# Minibinder design against a Sphingomonadaceae membrane lipoprotein lipid attachment site-containing protein

Target sequence: MRIILIFVAMLALSGCSGQETVSIPLDRSGGFRDGYLVQVNRGGTVKWNGQKLDDAEFKTYVRQYAALPEGAGRLWVEFEPQAPSDRALFVRKQIVESGLCQQQRCVEGEWGAKRPVVN

Starting binder sequence: NNIRFLRYMKKEDIRELKKQLKEIIREGKKNAKKAIRKQVKQLVPLIVVMGISYFVERDIDLRKVVKLVDRLEKGEISIDEFVDEVEKL

In silico complex, binder last:
Amino acid sequence: MRIILIFVAMLALSGCSGQETVSIPLDRSGGFRDGYLVQVNRGGTVKWNGQKLDDAEFKTYVRQYAALPEGAGRLWVEFEPQAPSDRALFVRKQIVESGLCQQQRCVEGEWGAKRPVVN
Amino acid sequence: NNIRFLRYMKKEDIRELKKQLKEIIREGKKNAKKAIRKQVKQLVPLIVVMGISYFVERDIDLRKVVKLVDRLEKGEISIDEFVDEVEKL
């Protein structure tokens, strides 16, 4: 019933700002990493656990990761200081649009944070 | 979704796929979702996890997939032939 109203309101707010923003919850802790890591460097390159992905590959990986069984790990994302803002927006947008954040499976970490992997 | 993304598996991915499939066969299909969650936590390459998820969701006979993976490892079939054969299952 109210999904359309929420959508219209969000569109109106976007029109006022002139620039779109997307946020992913930030975790500054030194805790364990419970899933895959996406890193966006200052050249705008996207890596998935160290593997460079082009944009089509990244979209596929994010979509497929979101479709894994309930309770699968989170997707961690880190941005190098001064990573291009348009690349950061693209990456955050794909993660949010995949449904991962609705599943509470998205998290942003500080660039280069050392996190032990859960085995 | 289709399974053709498996064309991009490297040798290490093929070996890992065989390992993970054999573990699921040993533990039983009822535990497959738990196995997928464990694979993610252990950072098994996503391409492998995607393939396993595909096979599990479609109730594909994993023993037949293992046999095809073995032929692929031995060079008896190409990666393209492997993907074609898996699609028929």

Every structure here, and every gain, loss or neutral effect, is a computational estimate rather than a measurement.

## Binder helix 3 and the loop that follows

Under V40I+L43K, predicted binding to the target is essentially unaffected. In the starting design, V40 on binder helix 3 rests against target Y36 and Y65, and L43 in the next loop lies against target Y36 and V117. The mutant docks differently: I40 meets target Q51, L53, E57 and Y61, while K43 has no lasting partner. The similar result thus comes from a different interface, and the starting design remains the running best.

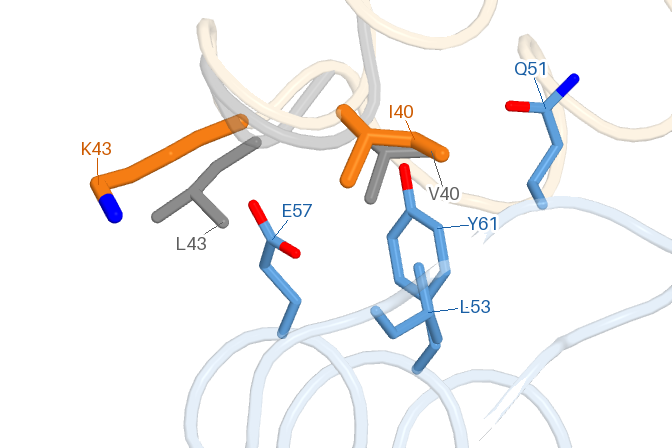
V40I+L43K near target Q51, L53, E57 and Y61, with the old binder laid onto the new pose, old side chains in gray, new ones in orange and target residues in blue. These views use one predicted model apiece and draw its polar contacts as dashes; the description keeps to bonds found in a majority of the models.

The predicted affinity conferred by V40I+V66I trails that of the running best. Binder V66, on helix 5, has no regular contact with the target to begin with, and the mutant cannot be placed reliably. Isoleucine's extra carbon may fit poorly where V40 meets the target tyrosines, but an effect of V66I on the binder's fold cannot be excluded.

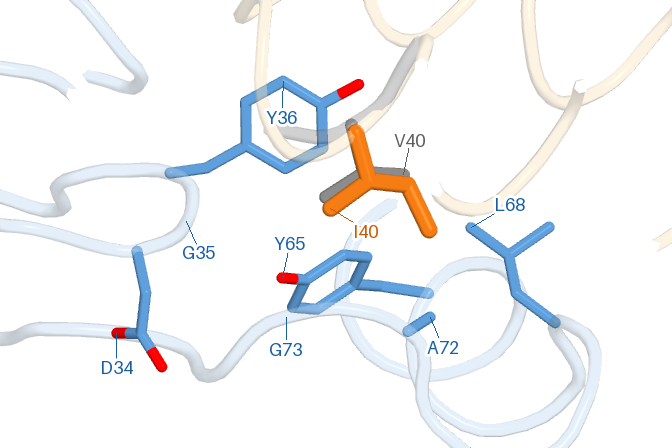
V40I laid onto the earlier design's pose, near target Y36, Y65, L68 and A72.

The V40K change alone seems to hurt predicted binding. A compact hydrophobic side chain against target Y36 and Y65 becomes a long, charged one, and no dependable binding position emerges. Burying a charge without a partner is costly, which may be why lysine does not suit this aromatic patch.

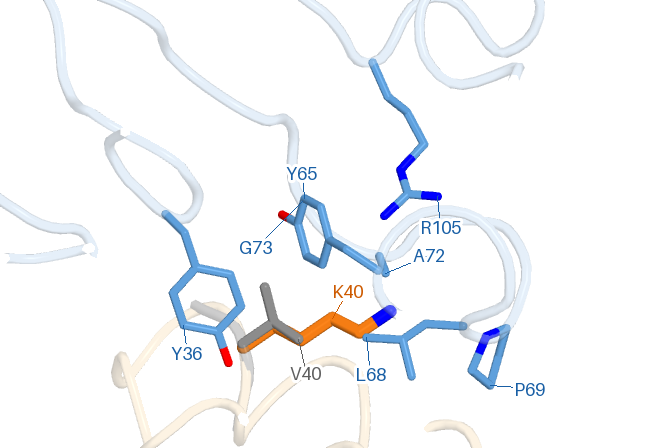
V40K superimposed on the earlier design's pose, with target Y36, Y65, L68 and R105 nearby.

Our read on K33W: probably a large loss in predicted affinity. Binder K33, earlier in helix 3, leans on target P69, whereas the tryptophan mutant has no trustworthy docking arrangement. A slender, flexible lysine can drape over a proline, and a rigid indole may be too bulky to do so beside this target loop.

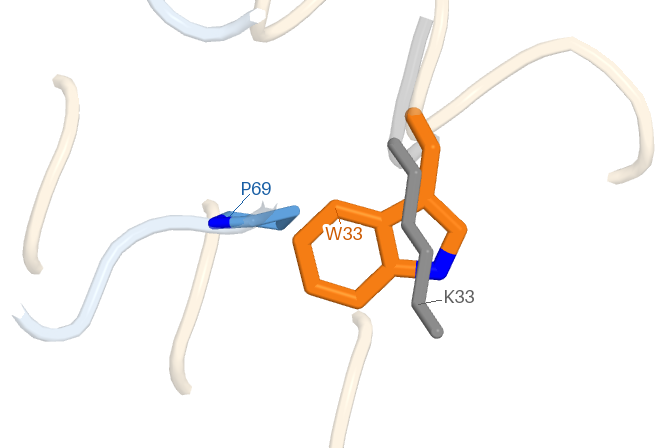
K33W beside target P69.

The Q39W+L43Q mutant, modelled in complex with the target, is seemingly a much stronger binder. Binder L43 offered only nonpolar contact with target Y36 and V117. Q43 still lies against V117 and adds hydrogen bonds to target R33, N49 and the backbone of G35. On helix 3, Q39 had no stable partner and W39 only grazes target Y36. Elsewhere, binder Y8 comes to rest on target E57.

Glutamine's amide can both donate and accept hydrogen bonds, which makes Q43 a plausible source of the gain, although neither mutation is tested alone. Both are carried forward in the new running best.

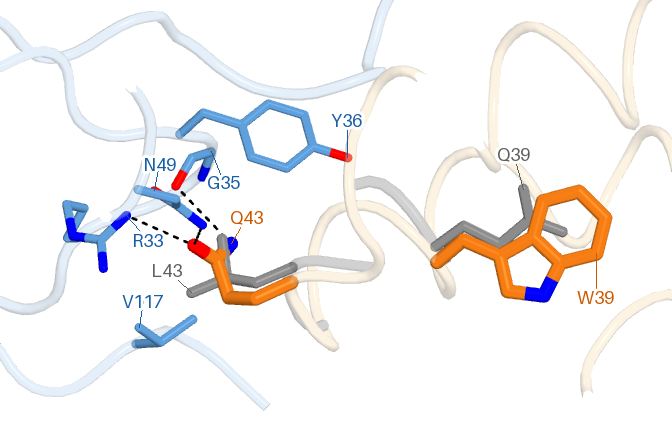
Q39W+L43Q with target R33, G35, Y36, N49 and V117.

## The hydrophobic face of binder helices 3 and 4

Under D13N+L46Q, predicted binding is far worse. L46 on binder helix 4 nestles among target Y36, W48, Y61 and Y65, while D13 on helix 2 only brushes target Q51. The mutant finds no convincing position on the target. The likelier cause is the polar amide placed in an aromatic pocket, where it would give up water with little in return, though D13N may contribute.

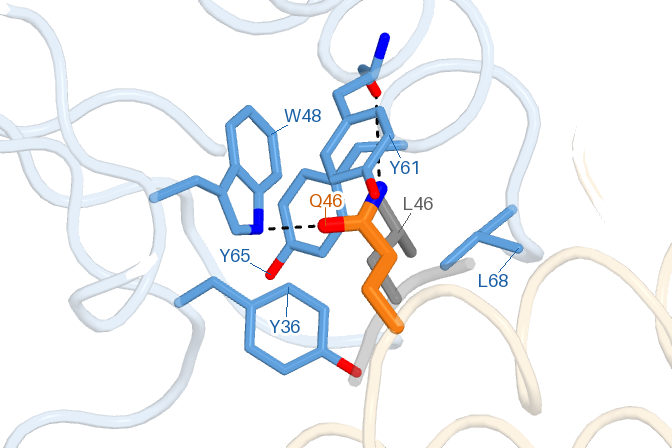
L46Q among target Y36, W48, Y61, Y65 and L68.

The computed affinity of V40H+I47V falls far below that of the running best. The binder adopts another pose, with position 40 leaving target Y36 and Y65 for L53 and E57. Binder I47, on helix 4, had rested on target Y61, but the shorter V47 merely skims target L68. A polar ring at 40 and less hydrophobic bulk at 47 could each undermine the earlier fit.

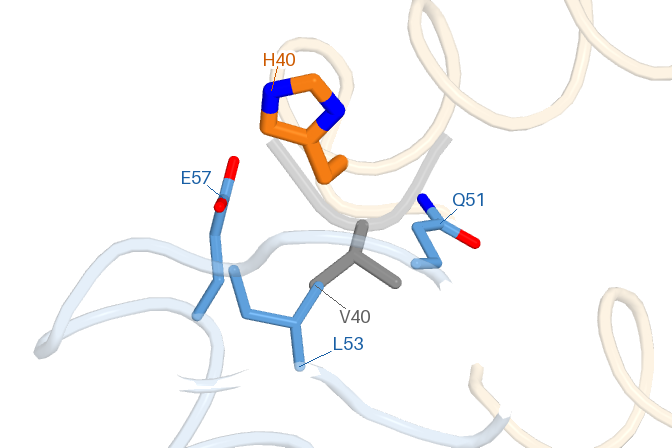
V40H near target Q51, L53 and E57, with the old binder laid onto the new pose.

The D13S+I36R change seems to hurt badly in the prediction. Binder I36, on helix 3, covers target L68 and P69, whereas binder D13 has only its glancing contact with target Q51. The mutant's placement is too uncertain for new contacts to be read. Arginine's large, charged head is probably a poor match for a leucine and proline surface, but its effect is not separated from that of D13S.

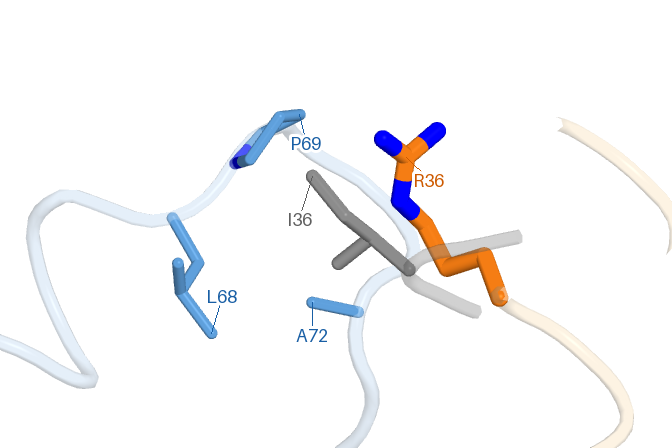
I36R laid onto the earlier design's pose, beside target L68, P69 and A72.

Our read on V40I+V49I: probably a loss in computed affinity. The pose shifts, and binder position 40 trades target Y36 and Y65 for L53, E57 and Y61. On helix 4, V49 had light contact with target Y36 and L68, while I49 settles on target Y61. Each mutation adds just one carbon, which suggests that shape matters on this face as well as hydrophobicity.

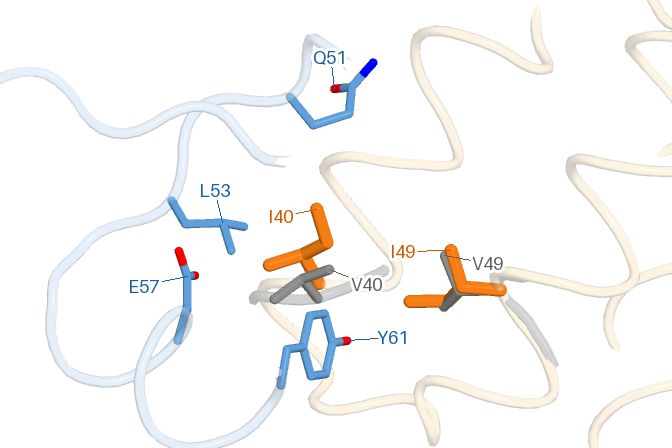
V40I+V49I near target Q51, L53, E57 and Y61, with the old binder superimposed on the new pose.

## The loop between binder helices 3 and 4

Modelled with the target, the Q43K+I47N mutant appears to be a much weaker binder. It has no reliable docked position. Lysine cannot accept hydrogen bonds, so it is unlikely to reproduce the links from binder Q43 to target R33, N49 and G35, and its charge may be unwelcome near R33. Asparagine at binder position 47 also removes a hydrophobic partner for target Y61. Either change could account for the loss.

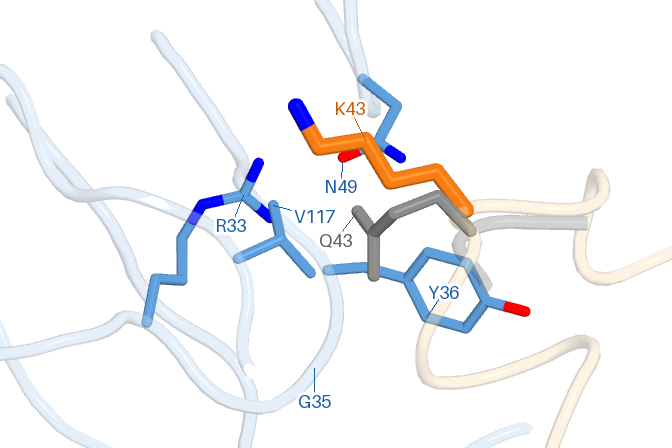
Q43K laid onto the earlier design's pose, with target R33, G35, Y36, N49 and V117.

Under P45N, binding is predicted to be worse. Binder P45 makes only faint contact with target Y36. N45 keeps that and brushes target Q51 and Y61, while binder M50 gains contact with Y61. These contacts do not explain the loss. Proline restricts the backbone, so one possibility is that it holds the loop in a shape ready for binding.

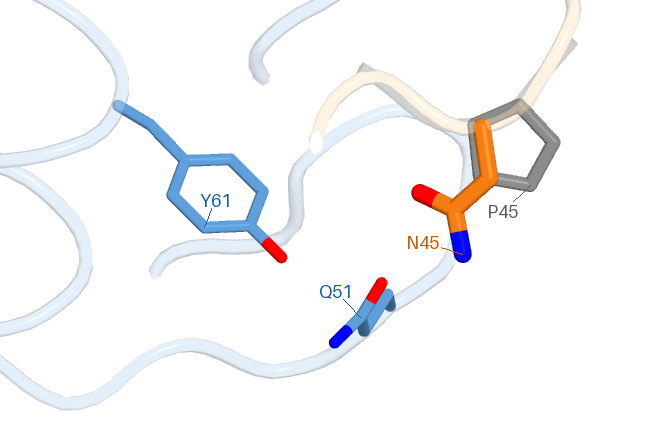
P45N with target Q51 and Y61.

## Binder helices 1 and 2 and the rim of the interface

The predicted affinity conferred by Q20L exceeds that of the running best. Neither glutamine nor leucine at this helix 2 position has sustained contact with the target, and binder Y8 loses its contact with target E57, so the contacts offer no explanation. Leucine favors helices and might improve the binder's internal packing. Q20L joins Q39W+L43Q in the running best.

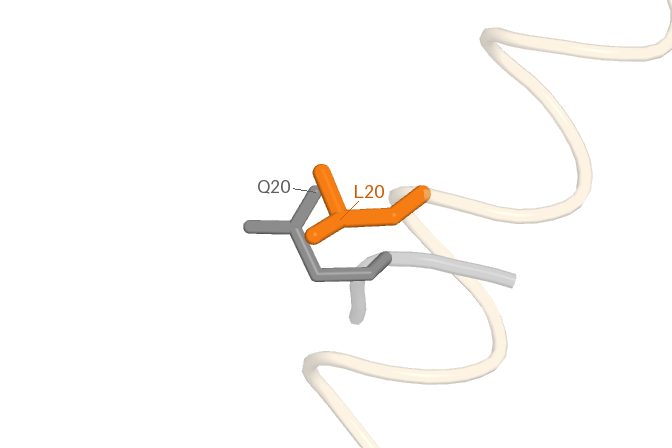
Q20L, with no target residue close enough to be drawn.

The Y8K+A35L change seems to help predicted binding. Y8, on binder helix 1, has no steady partner in the running best, whereas K8 forms a salt bridge with target E57. Position 35 on helix 3 makes no lasting target contact as either alanine or leucine. Pairing opposite charges is the visible explanation, but L35 could also act through the fold. Both mutations are carried forward.

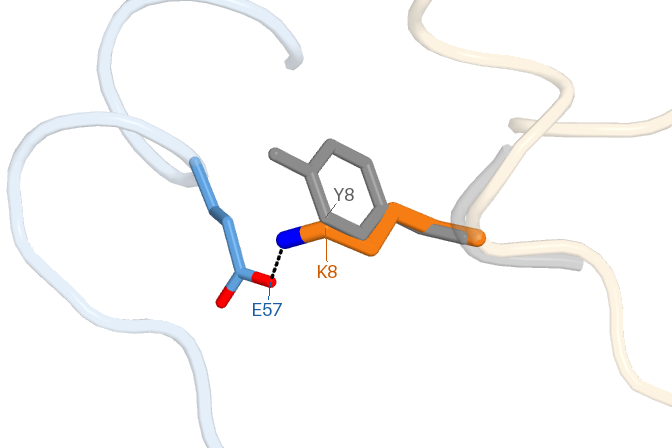
Y8K beside target E57.

## Around the target's aromatic patch

Our read on V40K+V44I: probably a large drop in predicted affinity. Binder V40 now sits against target Y36, Y65 and A72, and binder V44 makes a backbone hydrogen bond to Y36. The mutant cannot be docked with confidence, echoing V40K alone. Isoleucine at 44 retains the backbone groups needed for that bond, so the charge at 40 is the stronger suspect, although added bulk in the loop may compound it.

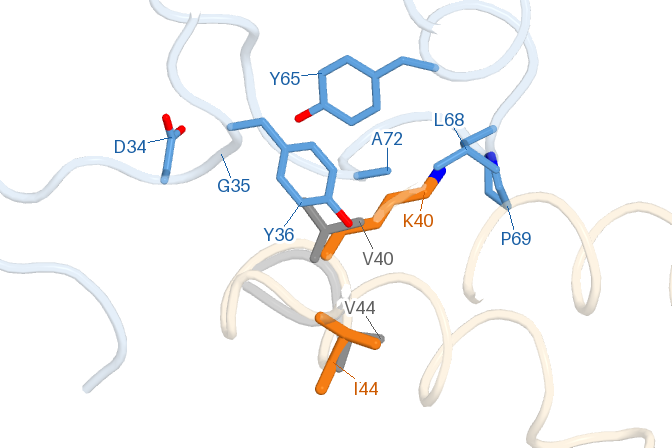
V40K+V44I laid onto the earlier design's pose, near target G35, Y36, Y65 and A72.

The M50F mutant, modelled in the complex, is seemingly a far weaker binder. M50 on binder helix 4 lies against target Y61 and Q64, and F50 extends that contact to Y65 and L68. However, binder R37 loses touch with target A72, and binder Q43 loses its hydrogen bond to target R33. The rigid ring may nudge the partners out of register where flexible methionine adapts. More contact at one position can come at a cost elsewhere.

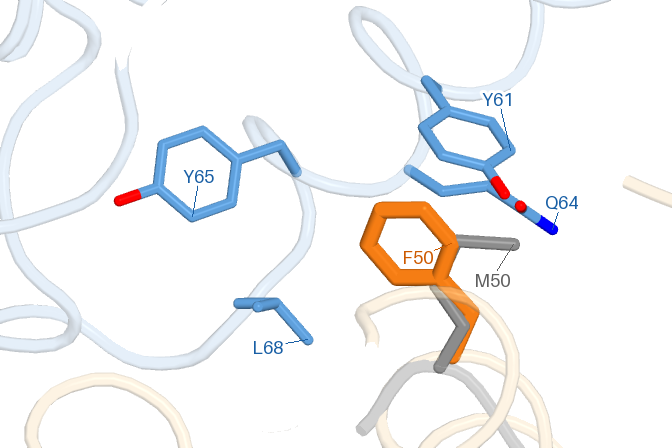
M50F with target Y61, Q64, Y65 and L68.

Under Q43K+V49I, predicted binding is worse. Binder Q43 hydrogen-bonds to target R33, N49 and the G35 backbone and rests on V117. K43 instead bonds to the backbone of target R33 and lies against G35, giving up N49 and V117. Binder position 49 touches target L68 as either valine or isoleucine, so the reduced polar network at 43 is the more likely cause. Neither mutation is kept.

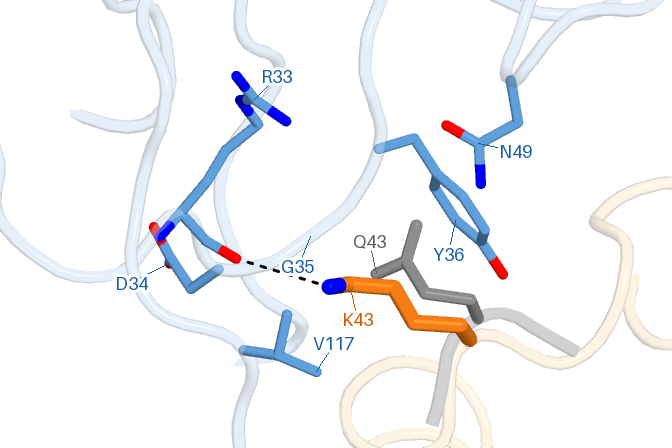
Q43K with target R33, D34, G35, Y36, N49 and V117.

## The whole interface

The overall best design carries Y8K+Q20L+A35L+Q39W+L43Q. It is predicted to bind far better than the starting design, and its interface is modelled with confidence.

Final binder sequence: NNIRFLRKMKKEDIRELKKLLKEIIREGKKNAKKLIRKWVKQQVPLIVVMGISYFVERDIDLRKVVKLVDRLEKGEISIDEFVDEVEKL

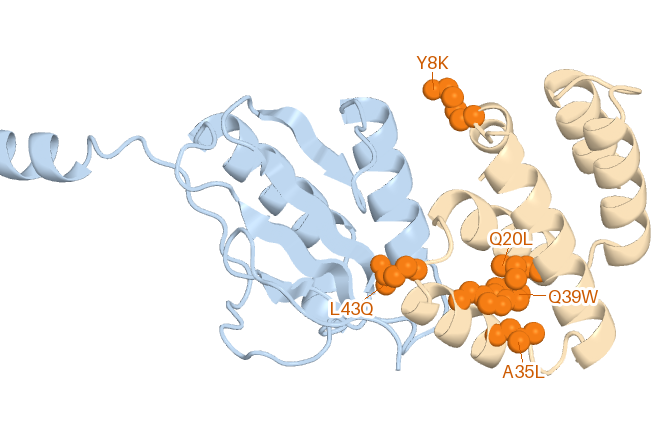
The final complex, with the target in pale blue, the binder in pale orange and side chains that differ from the start as orange spheres.

The predictions favor a closely fitted, aliphatic binder face against the target's aromatic patch. Binder L46 sits among target Y36, W48, Y61 and Y65, and binder V40 meets target Y36, Y65 and A72. Around them, binder I36 and V49 cover target L68, and flexible M50 lies on target Y61 and Q64. The long side chains of binder K33 and R37 follow the target loop from P69 to A72, with R37 hydrogen-bonding to the backbone of target E70.

Next to this core, they favor matched polar groups: a neutral amide at binder position 43 for target R33, N49 and G35, a backbone hydrogen bond from binder V44 to target Y36, and a positive charge at binder position 8 for target E57. Binder L20, L35 and W39 belong to favorable mutants but have little or no target contact, so their roles remain uncertain.

The predictions disfavor large aromatic side chains at binder positions 33 and 50, lysine at 40, and asparagine in place of P45. With less certainty, because the evidence comes from paired mutations, they also argue against polar or charged residues at binder positions 36, 46 and 47, lysine in place of Q43, and enlarging V40, even to isoleucine.